# Tuning an antibody Fv against an Elizabethkingia poly A polymerase head domain protein

The starting design is an antibody Fv modelled against a mostly helical face of a poly A polymerase head domain-containing protein from Elizabethkingia.

Target sequence: MEPKQDKLFQDLEIFDNPLLNEYCDHIYNSLADNFGNTSGIILGGSVARVLDGLTGYEPKDVDFIIKDQYVYRFFQANVRILFPEFSIVEDNMRIIIFTGIVAIELWKGGTIYATQEKLYKNKLSYIV

Starting Fv: VH: QVQLQESGPGLVAPSQSLSITCTVSGFSLTSYSMNWVRQPPGKGLEWLGMIRRRGTTAYNSALKSRLSISKDNSKSQVFLKMNSLHTDDTARYYCARNHILFALYWGQGTTLTVSS VL: DIVLTQSPASLSASVGETVTITCRASGNIYGLLAWYQQKQGKSPQLLVYYADDLADGVPSRFSGSGSGTQYSLKINSLQPEDFGSYYCQHGNLLIATFGGGTKLEIK

Numbering is sequential along each chain. Heavy-chain R53 and R54 in CDR-H2 sit by target D33, while I100 and L101 in CDR-H3 rest on target F35. The light chain covers the target from Y70 to L82. However plausible they look, all structures and binding effects here are computed, not measured.

## 1. Heavy-chain G55V, light-chain L32Y

Heavy-chain G55 grazes target P3, and light-chain L32 lies against target R73 and F74. Predicted affinity falls sharply, and the starting design remains the incumbent. No reliable binding pose emerges, so crowding by either larger side chain is only a guess.

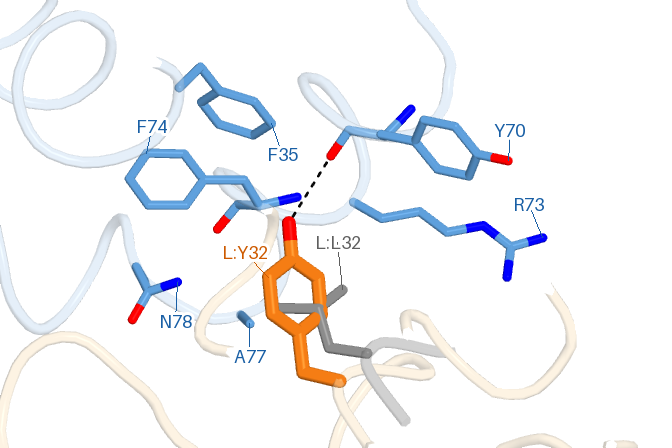
Light-chain L32Y, with the old side chain gray, the new one orange and target residues, including R73 and F74, blue. Throughout, dashed lines are the polar contacts of just the one model drawn; a bond that most other predictions lack is treated as absent in the text.

## 2. Heavy-chain R54I, light-chain G31W/N92R

Heavy-chain R54 forms salt bridges with target D6 and D33 and hydrogen bonds with N29 and the K4 backbone. Light-chain G31 skims target R73, and light-chain N92 contacts target I81.

The modelled interface deteriorates badly, leaving no trustworthy pose. Isoleucine cannot supply arginine's polar bonds, a likely cost, though the bulky light-chain substitutions may contribute.

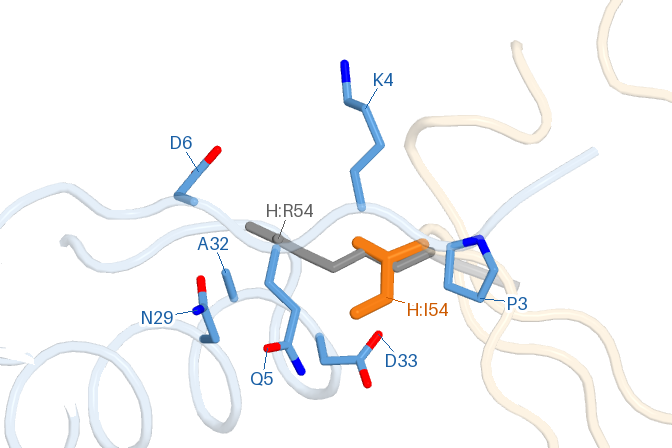
Heavy-chain R54I with target K4, D6, N29 and D33.

## 3. Heavy-chain R53E, light-chain L32Y/N92G

Heavy-chain R53 lies on target A32 and D33, hydrogen-bonding to the A32 backbone. Light-chain L32 meets target R73 and F74, and light-chain N92 meets target I81.

Computed binding goes down steeply, and the Fv cannot be placed with confidence. Glutamate may be repelled by target D33, but its effect is not separated from the others.

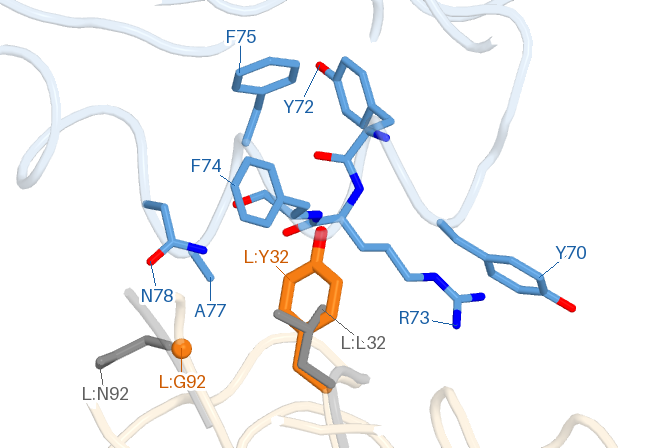
Light-chain L32Y/N92G, laid onto the earlier design's pose, with target R73, F74, A77 and N78.

## 4. Heavy-chain R52Y, light-chain G91K

Neither original residue touches the target consistently. The pair is predicted to stabilize the complex, and this variant becomes the incumbent.

Heavy-chain Y52 now rests on target D33, and light-chain K91 hydrogen-bonds to target N34. Heavy-chain L101 also gains a backbone-to-backbone hydrogen bond with that asparagine. Recruiting two idle positions around one target segment probably explains the gain, though neither can be credited alone.

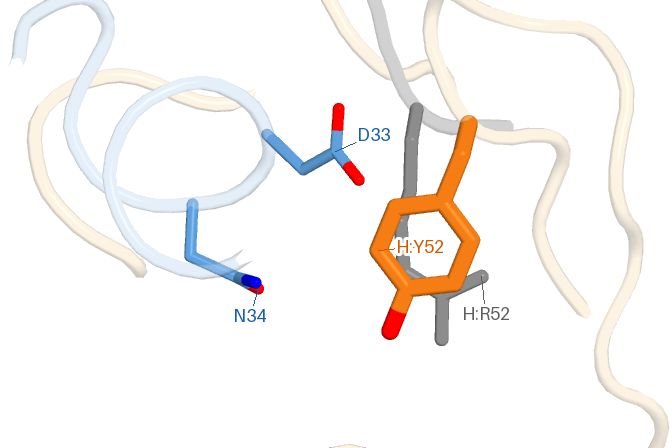
Heavy-chain R52Y with target D33 and N34.

## 5. Heavy-chain I100L, light-chain L93I

Heavy-chain I100 contacts target F35. Light-chain L93 nestles among target F74, N78, I81 and L82, with its backbone hydrogen-bonded to N78. Predicted affinity rises, and both substitutions carry forward.

Light-chain I93 keeps the same partners. Heavy-chain L100 only brushes target N34 and F35, while its neighbour L101 picks up packing against F35. Light-chain D53 loses target Y70. The altered branching may fit better, but the contacts offer no clear explanation.

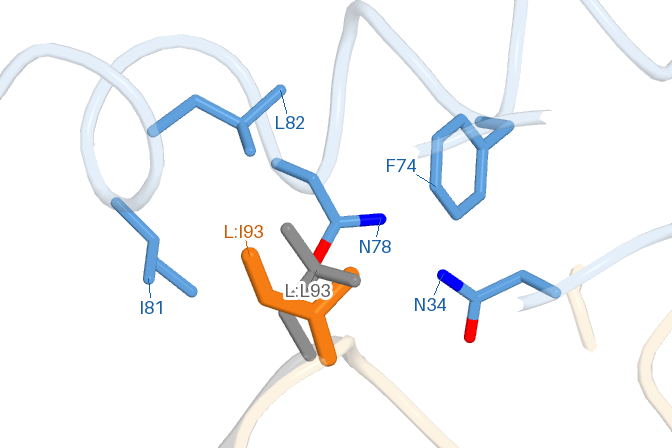
Light-chain L93I among target F74, N78, I81 and L82.

## 6. Heavy-chain S31R, light-chain D52S

Both positions are peripheral: heavy-chain S31 grazes target G36, and light-chain D52 grazes target Y70. Predicted affinity is essentially unchanged, so the incumbent stays.

The arginine remains marginal and the serine makes no lasting contact, which probably explains the indifference. Light-chain D53 regains its hydrogen bond to target Y70 without evident net benefit.

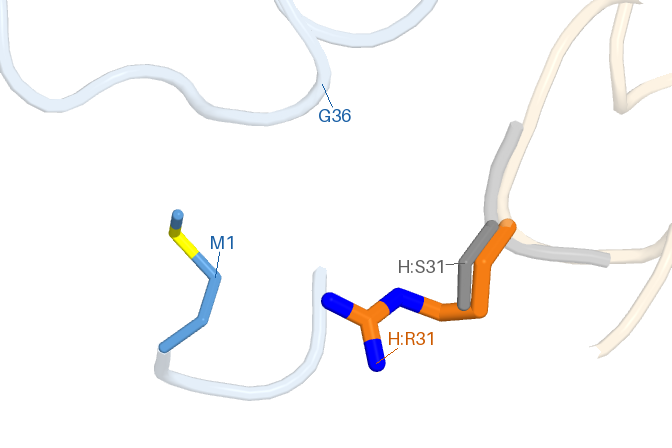
Heavy-chain S31R with target M1 and G36.

## 7. Heavy-chain H99Y, light-chain L32V/I93V

Heavy-chain H99 has no regular target partner. Light-chain L32 contacts target R73, and light-chain I93 contacts target F74, N78, I81 and L82. Predicted affinity decreases, and the variant is dropped.

Both valines keep those partners and the tyrosine finds none, while heavy-chain L101 loses target F35. The smaller side chains may fill their sites less completely.

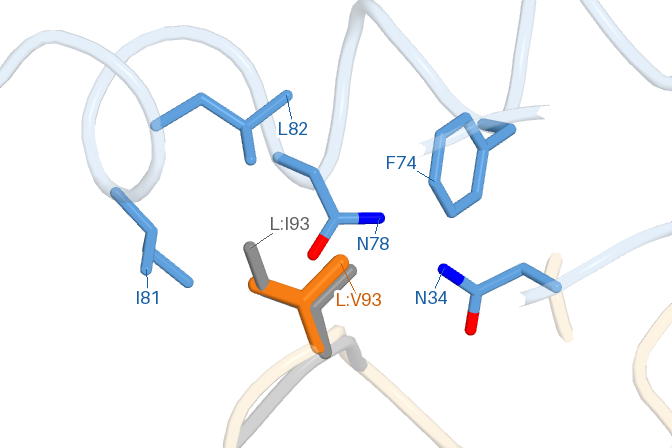
Light-chain I93V among target F74, N78, I81 and L82.

## 8. Heavy-chain Y52R, light-chain L32V

Heavy-chain Y52 rests on target D33, and light-chain L32 on target R73. This combination is predicted to destabilize the complex severely.

Both contacts survive, but the Fv shifts. Heavy-chain R53 moves onto target G36 and cedes its salt bridge with target D6 to heavy-chain R54. Heavy-chain S33 loses a hydrogen bond to the target D33 backbone. Variant 7 carries L32V with a smaller loss, which suggests, without proving, that the tyrosine helps hold the pose.

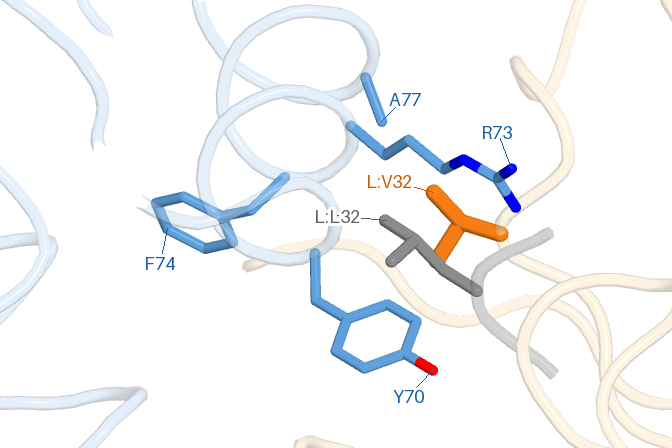
Light-chain L32V with target Y70, R73, F74 and A77.

## 9. Heavy-chain R53H, light-chain L32F/N92S

In the incumbent, heavy-chain R53 forms salt bridges with target D6 and D33. Light-chain L32 and N92 touch target R73 and I81, respectively.

Predicted affinity falls a long way, with no dependable pose to inspect. Histidine, shorter and mostly neutral, is probably a poor partner for the aspartates, and phenylalanine may crowd its site.

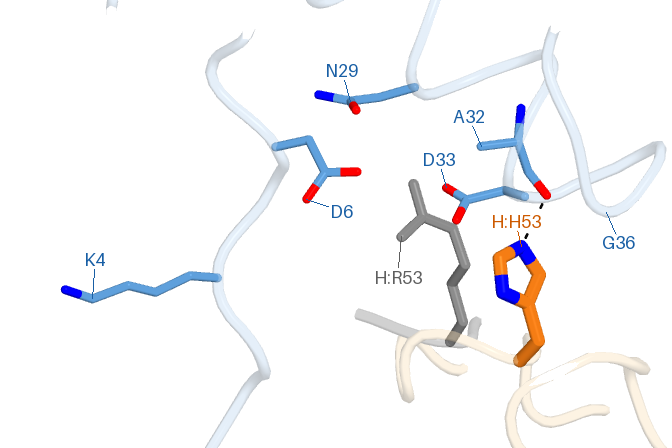
Heavy-chain R53H with target D6, A32 and D33.

## 10. Heavy-chain S31D/R53I, light-chain L94Y

Heavy-chain S31 skims target G36, heavy-chain R53 pairs with target D6 and D33, and light-chain L94 leans on target I81. Computed binding goes down markedly.

The aspartate makes no stable contact, the isoleucine meets target D33 and G36 without salt bridges, and the tyrosine retains I81. The pose moves, and heavy-chain L101 loses its backbone bond to target N34. Lost charge pairing is a plausible cause, consistent with variants 3 and 9.

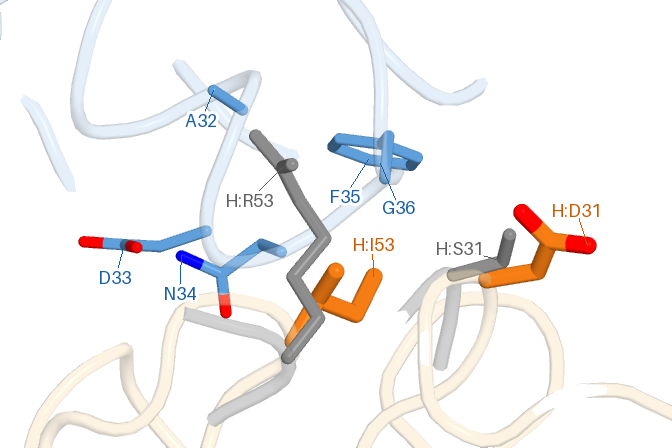
Heavy-chain S31D/R53I, with the old binder laid onto the new pose, beside target A32, D33 and G36.

## 11. Heavy-chain L101F/F102L, light-chain N92T

Heavy-chain L101 contacts target N34, F35 and F74, whereas heavy-chain F102 has no consistent partner. Light-chain N92 touches target I81. The modelled interface improves, making this the incumbent.

Heavy-chain F101 keeps those contacts and the backbone bond to target N34, heavy-chain L102 stays unengaged, and light-chain T92 retains target I81. Heavy-chain L100 and light-chain Y49 now reach target Y70, and light-chain Y50 gains a backbone hydrogen bond with target R73. Meanwhile, heavy-chain R53 and R54 lose target D6. The new ring may suit the target's phenylalanines, but the gain belongs to the substitutions jointly.

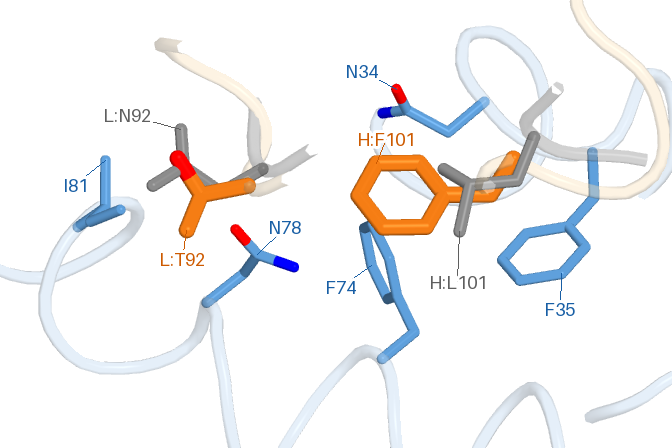
Heavy-chain L101F and light-chain N92T with target N34, F35, F74 and I81.

## 12. Light-chain Y30E/D53E

Light-chain Y30 lies across target Q76 and A77, and light-chain D53 hydrogen-bonds to target Y70. Predicted affinity decreases greatly.

Light-chain E30 hydrogen-bonds to target Q76 but leaves A77. Light-chain E53 still bonds to target Y70 and packs against it, while heavy-chain L100 and light-chain Y49 lose that ring. Lost packing at either site could outweigh the new contacts.

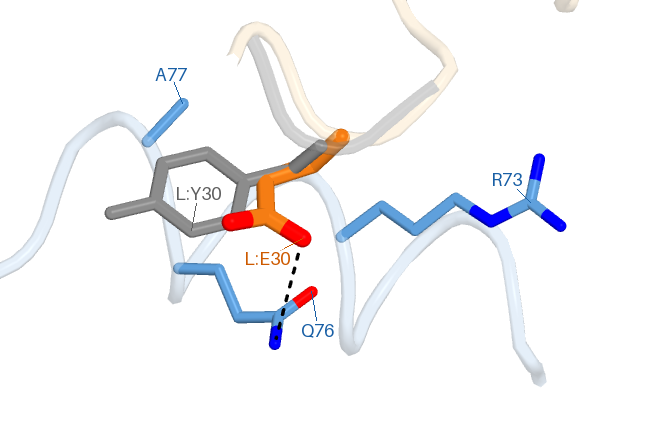
Light-chain Y30E with target R73, Q76 and A77.

## 13. Heavy-chain F101Y, light-chain G31L/L32Q

Heavy-chain F101 sits against target N34, F35 and F74. Light-chain L32 and, faintly, G31 touch target R73. The modelled interface deteriorates substantially.

Both new light-chain residues contact target R73. Heavy-chain Y101 keeps its backbone bond but loses its packing, and heavy-chain Y52 loses a hydrogen bond to target N34. The added hydroxyl may be unwelcome on this hydrophobic patch, although it is not tested alone.

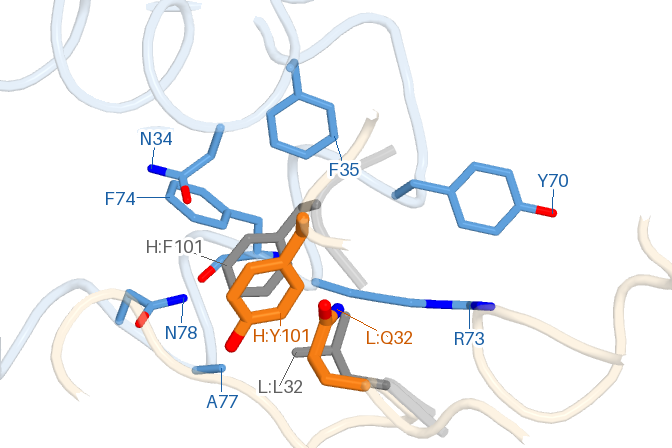
Heavy-chain F101Y and light-chain L32Q with target N34, F35, R73 and F74.

## 14. Heavy-chain S31M, light-chain Y30R

Heavy-chain S31 just reaches target G36, while light-chain Y30 covers target Q76 and A77. Computed binding goes down heavily, and no convincing pose remains.

Since heavy-chain position 31 accepts arginine in variant 6, light-chain Y30R is the likelier culprit. It removes a ring and may put positive charge near target R73 and R80.

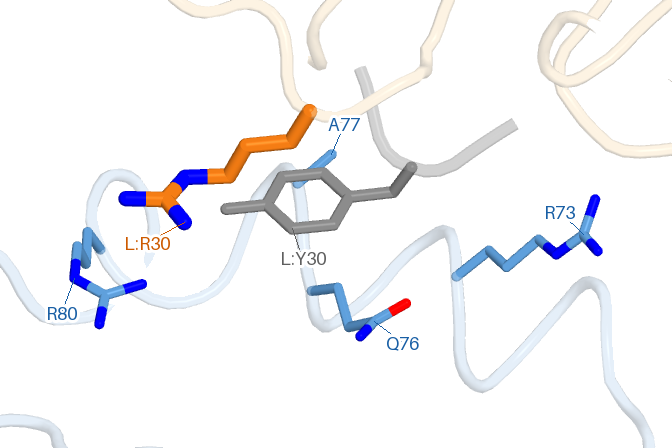
Light-chain Y30R with target R73, Q76, A77 and R80.

## 15. Light-chain D53E/I93R

Light-chain D53 bonds to target Y70, and light-chain I93 sits among target F74, N78, I81 and L82. Predicted affinity falls sharply, so the incumbent stands.

The arginine keeps all those partners except I81, but its charge probably suits this largely hydrophobic site poorly. The glutamate bonds to and packs against target Y70, which heavy-chain L100 and light-chain Y49 again lose, as in variant 12. Light-chain D53E may therefore carry its own cost.

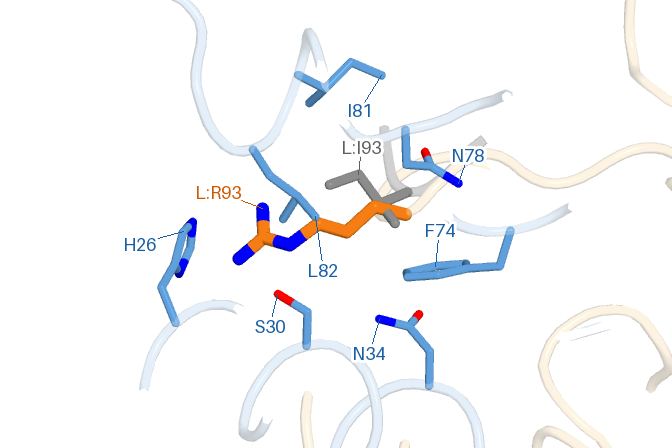
Light-chain I93R among target F74, N78, I81 and L82.

## What the predictions favor

Variant 11 is the best overall, with a confidently modelled interface and predicted affinity far above the start. It carries heavy-chain R52Y/I100L/L101F/F102L and light-chain G91K/N92T/L93I.

Final Fv: VH: QVQLQESGPGLVAPSQSLSITCTVSGFSLTSYSMNWVRQPPGKGLEWLGMIYRRGTTAYNSALKSRLSISKDNSKSQVFLKMNSLHTDDTARYYCARNHLFLALYWGQGTTLTVSS VL: DIVLTQSPASLSASVGETVTITCRASGNIYGLLAWYQQKQGKSPQLLVYYADDLADGVPSRFSGSGSGTQYSLKINSLQPEDFGSYYCQHKTILIATFGGGTKLEIK

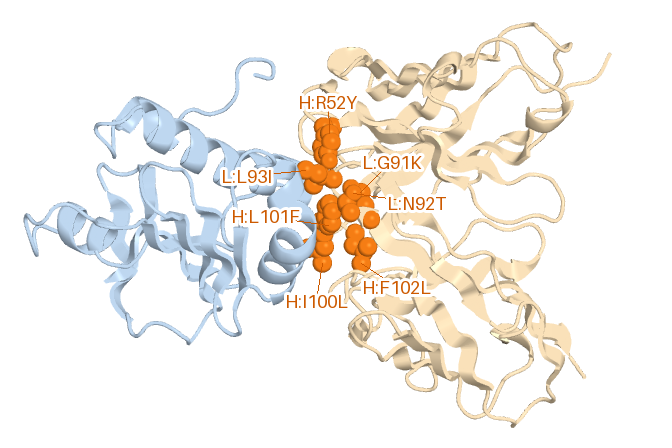
The final complex, with the target pale blue, the binder pale orange and side chains that differ from the start as orange spheres.

Around target D33 and N34, the predictions favor tyrosine at heavy-chain 52 and salt-bridging arginines at heavy-chain 53 and 54. The hydrophobic centre suits phenylalanine at heavy-chain 101, against target F35 and F74, and isoleucine at light-chain 93, against target F74, I81 and L82. These two binder residues also make backbone hydrogen bonds, with target N34 and N78 respectively.

Further out, light-chain Y30 covers target Q76 and A77, light-chain L32 meets target R73, and light-chain T92 and L94 contact target I81. Heavy-chain L100 and light-chain Y49, Y50 and D53 surround target Y70.

Every variant combines substitutions, so the cautions are inferences. The predictions disfavor replacing heavy-chain R53 or R54, adding a hydroxyl to heavy-chain F101, placing charge at light-chain 30 or 93, lengthening light-chain D53, or exchanging light-chain L32 for an aromatic, smaller or polar residue.